# Designing a minibinder for an Actinomadura acyl dehydratase

The target is an acyl dehydratase from Actinomadura.

Target sequence: MTETEAIPAALAEVAPVERVATHLQAFLFSAATWNPHRIHYDRDYARHEGHPDVLVQSHLHACFISQALLNTVGDGARLVRFGWQNRAIACPGQRLVISGRAVAAASTGAGLRVDYELDERHESGEVAAVAWASVVLHARTSPLTRTRRRPS

Starting binder sequence: MDELIKLLQELLGTRDKKRMKELAKEIRELVKDDPETKKQVDAFLASVEERAKKGIYYAYLFRQ

Backbone model:
Amino acid sequence: MTETEAIPAALAEVAPVERVATHLQAFLFSAATWNPHRIHYDRDYARHEGHPDVLVQSHLHACFISQALLNTVGDGARLVRFGWQNRAIACPGQRLVISGRAVAAASTGAGLRVDYELDERHESGEVAAVAWASVVLHARTSPLTRTRRRPS
Amino acid sequence: MDELIKLLQELLGTRDKKRMKELAKEIRELVKDDPETKKQVDAFLASVEERAKKGIYYAYLFRQ
Repeated sequence: MTETEAIPAALAEVAPVERVATHLQAFLFSAATWNPHRIHYDRDYARHEGHPDVLVQSHLHACFISQALLNTVGDGARLVRFGWQNRAIACPGQRLVISGRAVAAASTGAGLRVDYELDERHESGEVAAVAWASVVLHARTSPLTRTRRRPS
Repeated sequence: MDELIKLLQELLGTRDKKRMKELAKEIRELVKDDPETKKQVDAFLASVEERAKKGIYYAYLFRQ
């Protein structure tokens, strides 16, 4: 059962946050994710293929965006939907800015669901990636009221 | 940094345990004075060593 809700002001925005990938980070991410595409870890190969440098991985962009969202909404939120689409290449050393906004909220049996649209942009304003996400903030059925009655 | 990445690429591309130990030593020496880089590299090197004990090598997929 789902009912539309007003977006809480505290959850309305994902404030801009900067990320800069390094070549080492991209290399280690390929190793960690078993992604053997040479354009991500072999600079000479990437340049031979016509790129300026190795490319930041699609999933690393997704990690940057999802981290920004989860840091904003806090530990009490559960990410229940995440999708993204790459729009432009990014290379190590380039400054990427992530931001987003809540676009809908609904009460559900699991708690408050908040839907977000996010993007990751180069300094120029060019969009590197876009993302769509939903988080659920659980209604707390907590013994906190019991605990607070006791300490006094 | 180009030297570090080249050594790491060679490490990914080999399953010769003796060469892997030589590369790990050289990589650790290269990063010893950069604490943040050393932290990331040491974690990776430990992971490579643990996988090699189990016969799991990056060289099965990654090209040199």

All structures and binding outcomes here are computed predictions, not measurements.

## 1. Glutamine in place of Leu4

Glutamine in place of Leu4, in the binder's first helix, seems in the prediction to hurt binding badly. The leucine only grazes the target's Leu24, yet the mutant cannot be placed on the target with confidence. So light a contact hardly explains the loss; perhaps the leucine also helps hold the binder's helices together. The starting design remains the reference, the best design so far.

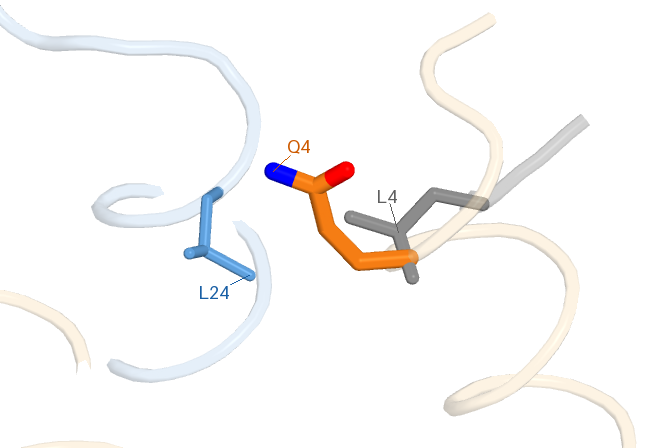
Glutamine in place of Leu4 near the target's Leu24, with the old side chain gray, the new one orange and target residues blue. Dashes in these pictures mark polar contacts in a single prediction; only those that persist from model to model count as bonds in the text.

## 2. Phenylalanine in place of Thr37

With phenylalanine in place of Thr37, in the binder's third helix, one would expect much weaker binding than the reference shows. The threonine just brushes the target's Leu24, and the mutant has no reliable bound arrangement. A nearby hydrophobic residue does not guarantee room for an aromatic ring, and crowding is a plausible cause. Threonine stays.

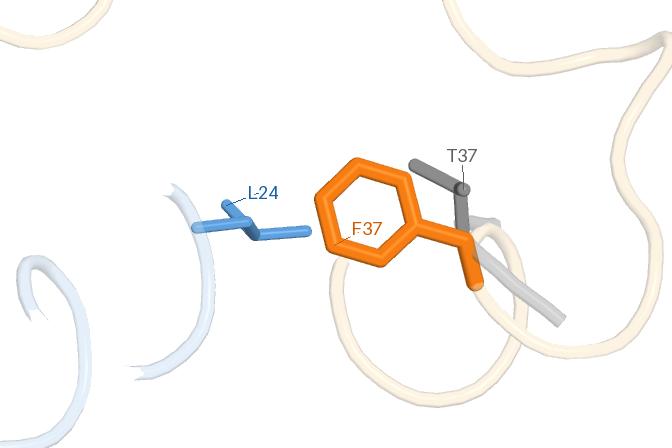
Phenylalanine in place of Thr37 near the target's Leu24, with the mutant laid onto the earlier design's pose.

## 3. Tyrosine in place of Leu61

By the model's reckoning, tyrosine in place of Leu61, in the binder's C-terminal loop, makes a stronger binder than the reference. The leucine rests against the target's Trp34 and Pro36, while the tyrosine touches Trp34 alone. The contacts do not explain the gain by themselves, though a flat ring may suit the tryptophan's indole better than a branched chain does. This mutant becomes the reference.

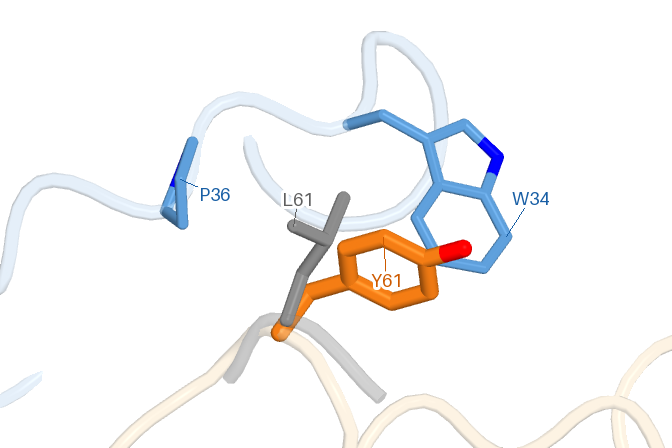
Tyrosine in place of Leu61, with the target's Trp34 and Pro36.

## 4. Histidine in place of Gln9 and leucine in place of Val41

Histidine in place of Gln9, in the binder's first helix, together with leucine in place of Val41, in its third, decreases predicted affinity. The glutamine only skims the target's Phe27, Tyr41 and Asp42, whereas histidine lies against Phe27 and Tyr41 and hydrogen-bonds to the latter's backbone. At binder position 41, the contact moves from the target's Leu24 to Leu28. The binder's Arg63 also picks up contact with the target's Arg38.

Giving up Leu24 may outweigh these additions, but the two mutations cannot be judged separately. Neither is kept.

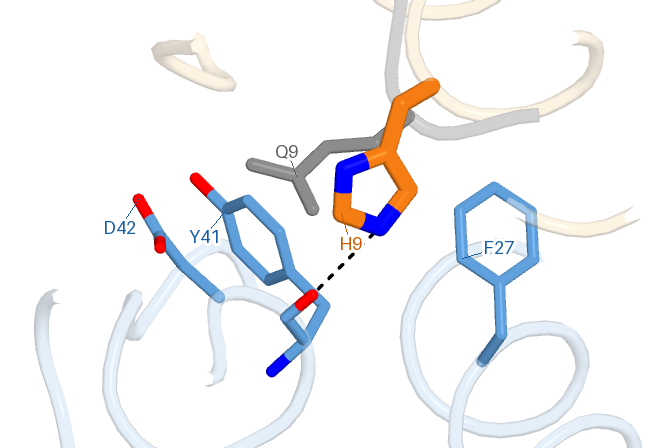
Histidine in place of Gln9, with the target's Phe27, Tyr41 and Asp42.

## 5. Arginine in place of Gln40

The binder bearing arginine in place of Gln40, in the third helix, is predicted to stick to the target about as well as the reference. Glutamine sits against the target's Leu24; arginine leaves it and makes only glancing contact with Leu28. The glutamine's contact therefore probably contributes little, and the new charge finds no partner on the target. The reference is unchanged.

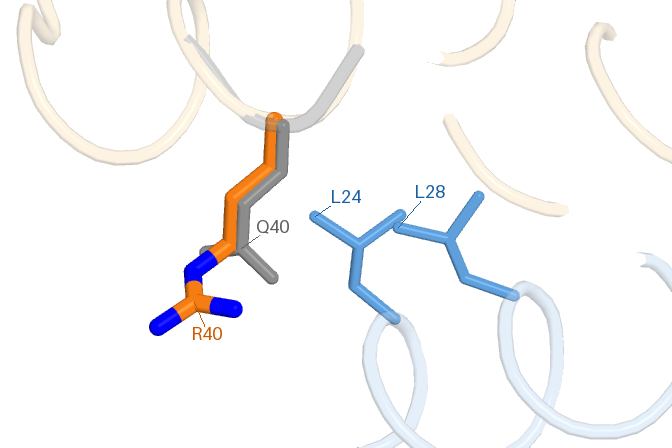
Arginine in place of Gln40, with the target's Leu24 and Leu28.

## 6. Tryptophan in place of Phe62

Tryptophan in place of Phe62, in the binder's terminal loop, seems to do great harm to modelled binding. Phenylalanine nestles among the target's Ser30, Trp34, Asn35, Pro36 and Tyr41. Tryptophan reaches Phe27 and Ala31 but lets go of Trp34 and Asn35.

The disturbance spreads: the binder's Ile5 and Gln9 settle against the target's Phe27 and Tyr41, respectively, while its Leu12 loses the target's Tyr41 and its Val41 loses Leu24. The larger ring probably fits this pocket poorly and shifts the whole binder. Phenylalanine is retained.

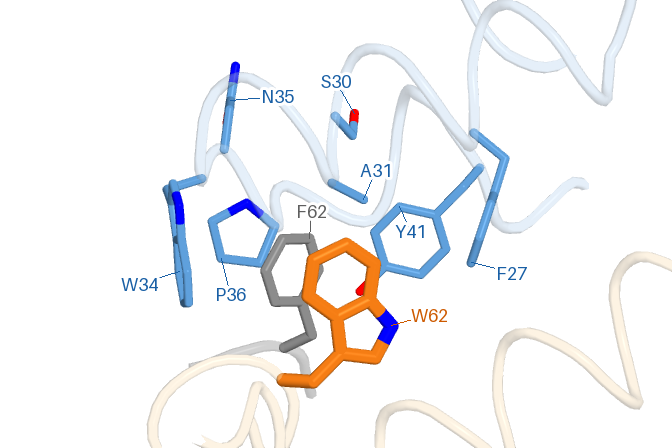
Tryptophan in place of Phe62, with the target's Phe27, Ser30, Ala31, Trp34, Asn35, Pro36 and Tyr41.

## 7. Tyrosine in place of Arg51

Given tyrosine in place of Arg51, in the binder's third helix, one would expect tighter binding than with the reference. Arginine already leans on the target's Trp34. Tyrosine preserves that packing and adds a hydrogen bond to the same residue. A rigid ring tipped with a hydroxyl plausibly complements an indole, which offers both a broad face and a polar NH. The mutation is carried forward alongside Tyr61.

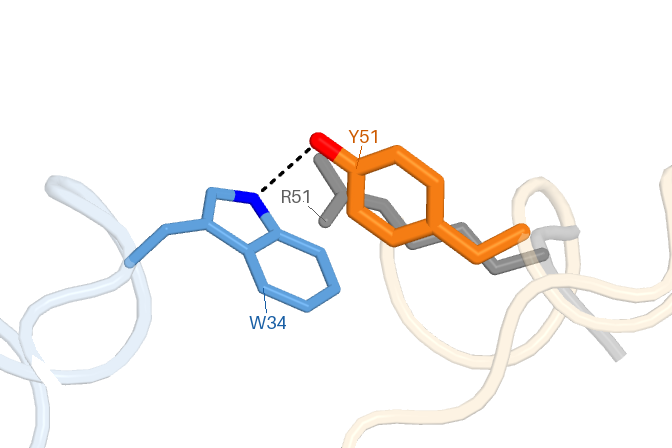
Tyrosine in place of Arg51 beside the target's Trp34.

## 8. Serine in place of Val41

By the model's reckoning, serine in place of Val41, in the binder's third helix, gives a far weaker binder than the reference. Valine presses against the target's Leu24, and with serine no trustworthy complex emerges. A small polar side chain presumably covers that leucine poorly. Since the earlier mutant containing leucine here also fell short, size may matter as well as hydrophobicity. Valine stays.

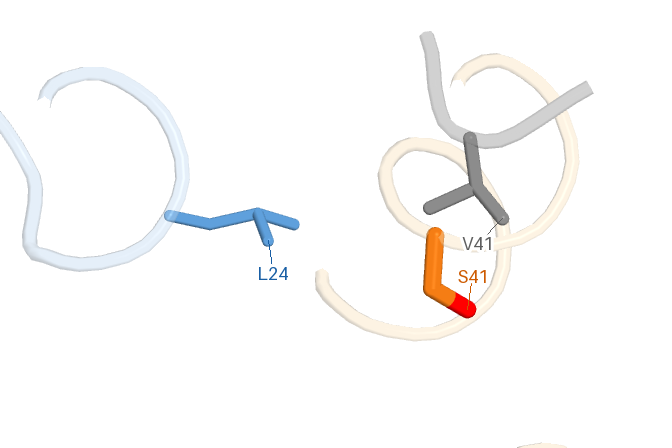
Serine in place of Val41 near the target's Leu24.

## 9. Leucine in place of Phe44

Within the binder's third helix, leucine in place of Phe44 sharply decreases computed affinity. The phenylalanine spans the target's Phe27, Leu28 and Ala31, a nonpolar patch on a helix, whereas the mutant's position on the target is uncertain. Leucine is hydrophobic too, so the ring's breadth and flatness are likely what this patch needs. The mutation is dropped.

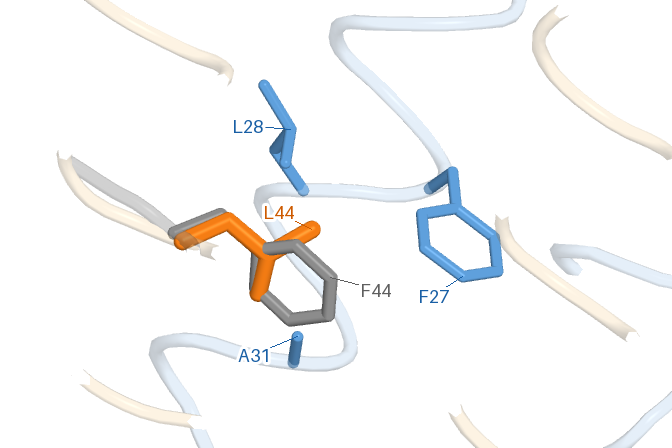
Leucine in place of Phe44, with the target's Phe27, Leu28 and Ala31.

## 10. Tryptophan in place of Leu4

The binder bearing tryptophan in place of Leu4, in the first helix, is predicted to stick far less well than the reference. Leucine's light touch on the target's Leu24 again gives way to a complex that cannot be modelled with confidence. Both a polar amide and a bulky aromatic have now fared badly here, which suggests a snug space suited to a medium-sized aliphatic side chain. Leucine remains.

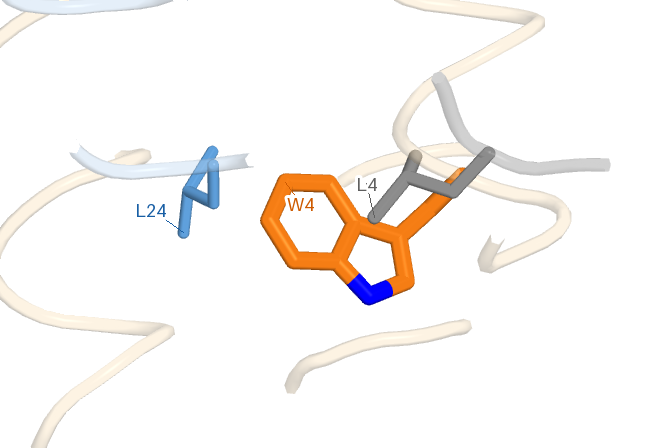
Tryptophan in place of Leu4 near the target's Leu24.

## 11. Glutamate in place of Tyr51

Glutamate in place of Tyr51, in the binder's third helix, seems to weaken predicted binding greatly. Where tyrosine both packs and hydrogen-bonds with the target's Trp34, glutamate scarcely reaches it. The binder's Tyr58 also loses its hydrogen bond to the backbone of the target's Ala31. Arginine and tyrosine can each lay a sizeable surface on an indole, which a short, negatively charged side chain probably cannot. The reference keeps its tyrosine.

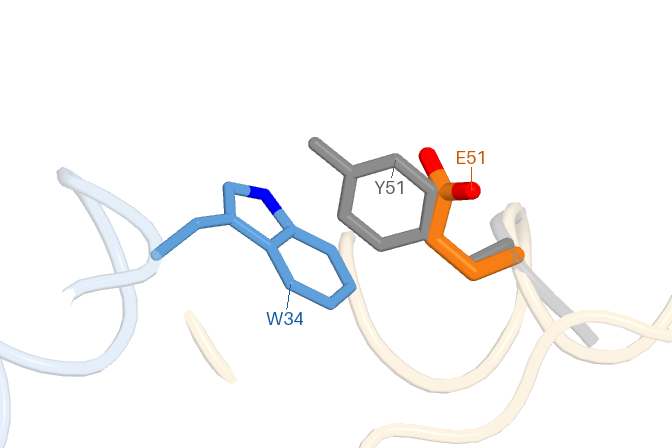
Glutamate in place of Tyr51 beside the target's Trp34.

## 12. Lysine in place of Tyr58

With lysine in place of Tyr58, in the binder's terminal loop, one would expect a much looser hold on the target than the reference has. The tyrosine lies against the target's Ala31 and Trp34 and hydrogen-bonds to the Ala31 backbone. The lysine mutant yields no dependable binding mode. A flexible, charged chain is likely a poor substitute for a ring that fills space while positioning a hydroxyl. Tyrosine stays.

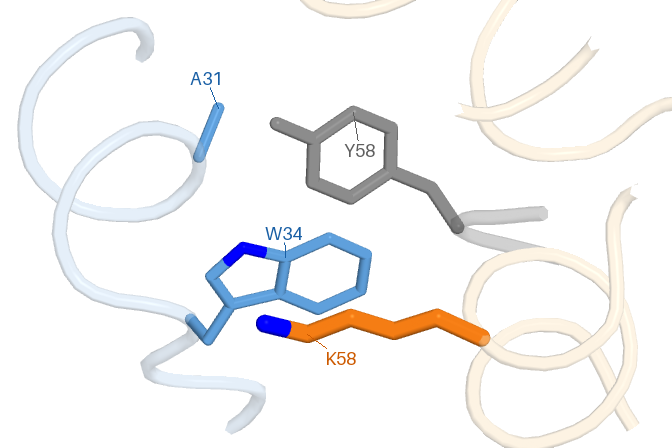
Lysine in place of Tyr58 near the target's Ala31 and Trp34, with the mutant laid onto the earlier design's pose.

## 13. Methionine in place of Leu12

By the model's reckoning, methionine in place of Leu12, in the binder's first helix, makes about as good a binder as the reference. Leucine meets the target's Phe27 and Tyr41; methionine keeps Phe27 and trades Tyr41 for Ala31. The binder's Gln9 also comes to rest on Phe27. Either nonpolar side chain apparently covers this area adequately, and the reference stands.

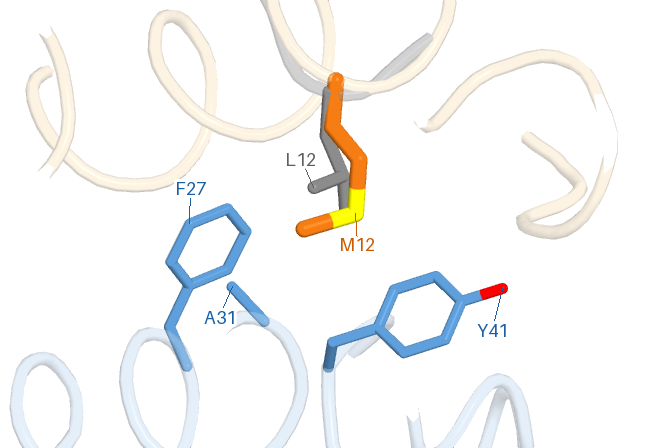
Methionine in place of Leu12, with the target's Phe27, Ala31 and Tyr41.

## 14. Asparagine in place of Gln9 and proline in place of Arg63

Asparagine in place of Gln9, in the binder's first helix, combined with proline in place of Arg63, in its terminal loop, increases predicted affinity. The glutamine's faint contacts give way to packing on the target's Phe27 and a hydrogen bond to the backbone of its Tyr41. Proline, like the arginine before it, rests on the target's Arg38 and makes a backbone hydrogen bond to the target's Tyr41.

Proline may stiffen the loop, and it removes a positive charge beside Arg38. Asparagine's new bond may help, although histidine made a similar one in a mutant predicted to be weaker. Neither mutation can be credited alone, and both enter the reference.

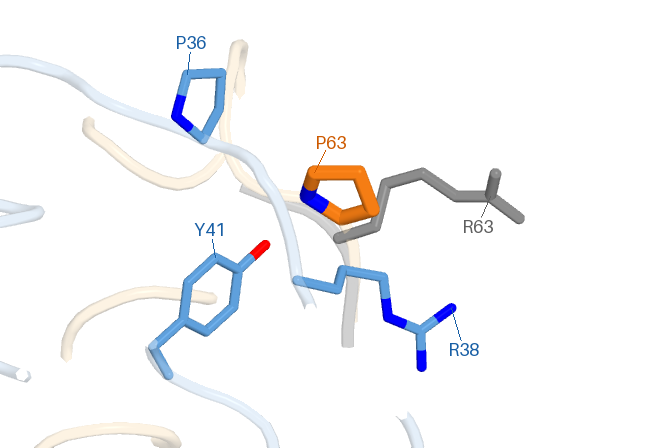
Proline in place of Arg63, with the target's Pro36, Arg38 and Tyr41.

## 15. Isoleucine in place of Pro63

The binder bearing isoleucine in place of Pro63, in the terminal loop, is expected to stick much worse than the reference. Isoleucine has only fleeting contact with the target's Arg38 and Tyr41, and the backbone hydrogen bond is gone. New packing of the binder's Asn9 on the target's Tyr41 does not compensate. Arginine and proline both support that bond, so isoleucine's branching near the backbone may disfavor the necessary loop shape. Proline is kept.

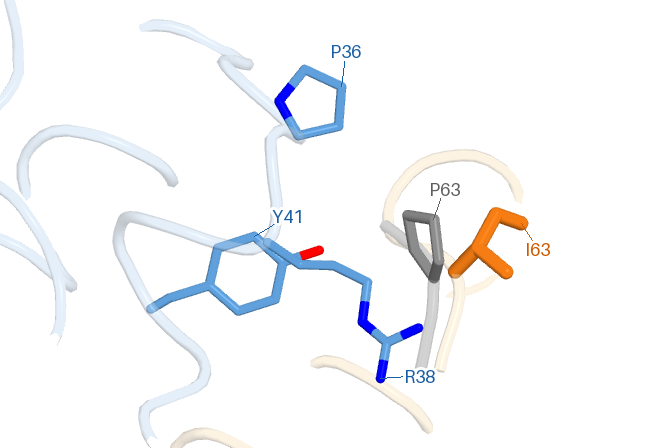
Isoleucine in place of Pro63, with the target's Pro36, Arg38 and Tyr41.

## 16. Valine in place of Phe62

Valine in place of Phe62, in the binder's terminal loop, seems severely damaging to computed binding. Phenylalanine occupies the pocket formed by the target's Ser30, Trp34, Asn35, Pro36 and Tyr41, but valine makes no lasting contact with the target. The binder's Pro63 and Gln64 also lose their backbone hydrogen bonds to the target's Tyr41 and Arg38, respectively. With tryptophan apparently too large and valine too small, phenylalanine looks like a closely fitted anchor for the loop. It stays.

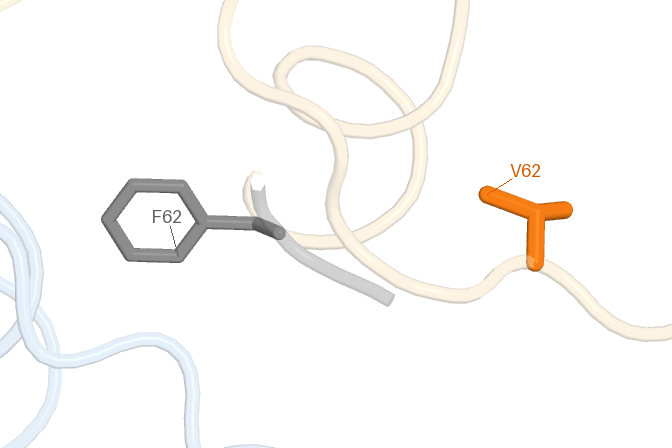
Valine in place of Phe62, with the old binder laid onto the new pose and no target residue near enough to draw.

## What this target wants from a binder

The best design is mutant 14, which carries Asn9, Tyr51, Tyr61 and Pro63. It is predicted to bind far better than the starting design, and its interface is modelled with confidence.

Final binder sequence: MDELIKLLNELLGTRDKKRMKELAKEIRELVKDDPETKKQVDAFLASVEEYAKKGIYYAYYFPQ

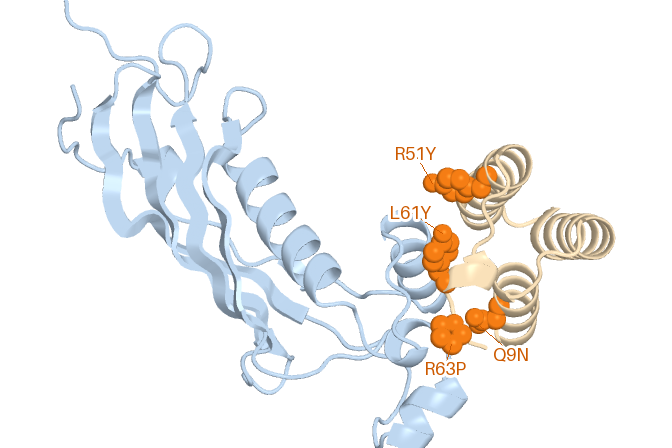
The whole final complex, with the target pale blue, the binder pale orange and side chains that differ from the start as orange spheres.

Against the target's helical patch of Leu24, Phe27, Leu28 and Ala31, the predictions favor well-fitted nonpolar side chains: the binder's Leu4, Val41 and Phe44, with leucine or methionine at position 12. Binder position 40 accepts glutamine or arginine. The binder's Ile5 and Leu8 also pack along this helix, and its Asp2 forms a salt bridge with the target's Arg43, but these positions are untested.

Around the target's Trp34, the predictions favor tyrosines at binder positions 51, 58 and 61. Tyr51 retains its packing but not its hydrogen bond in the final model, so the ring may be what matters most. The neighboring pocket prefers phenylalanine at binder position 62, followed by a loop whose backbone can bond to the target's Tyr41 and Arg38. The binder's Asn9 and Pro63 are favored as a pair.

The predictions argue against polar replacements for the binder's Leu4 and Val41, large rings at its positions 4 and 37, glutamate at 51, lysine at 58 and isoleucine at 63. They also disfavor shrinking its Phe44 or resizing its Phe62. On this target, a side chain's shape appears to matter more than how many residues it touches.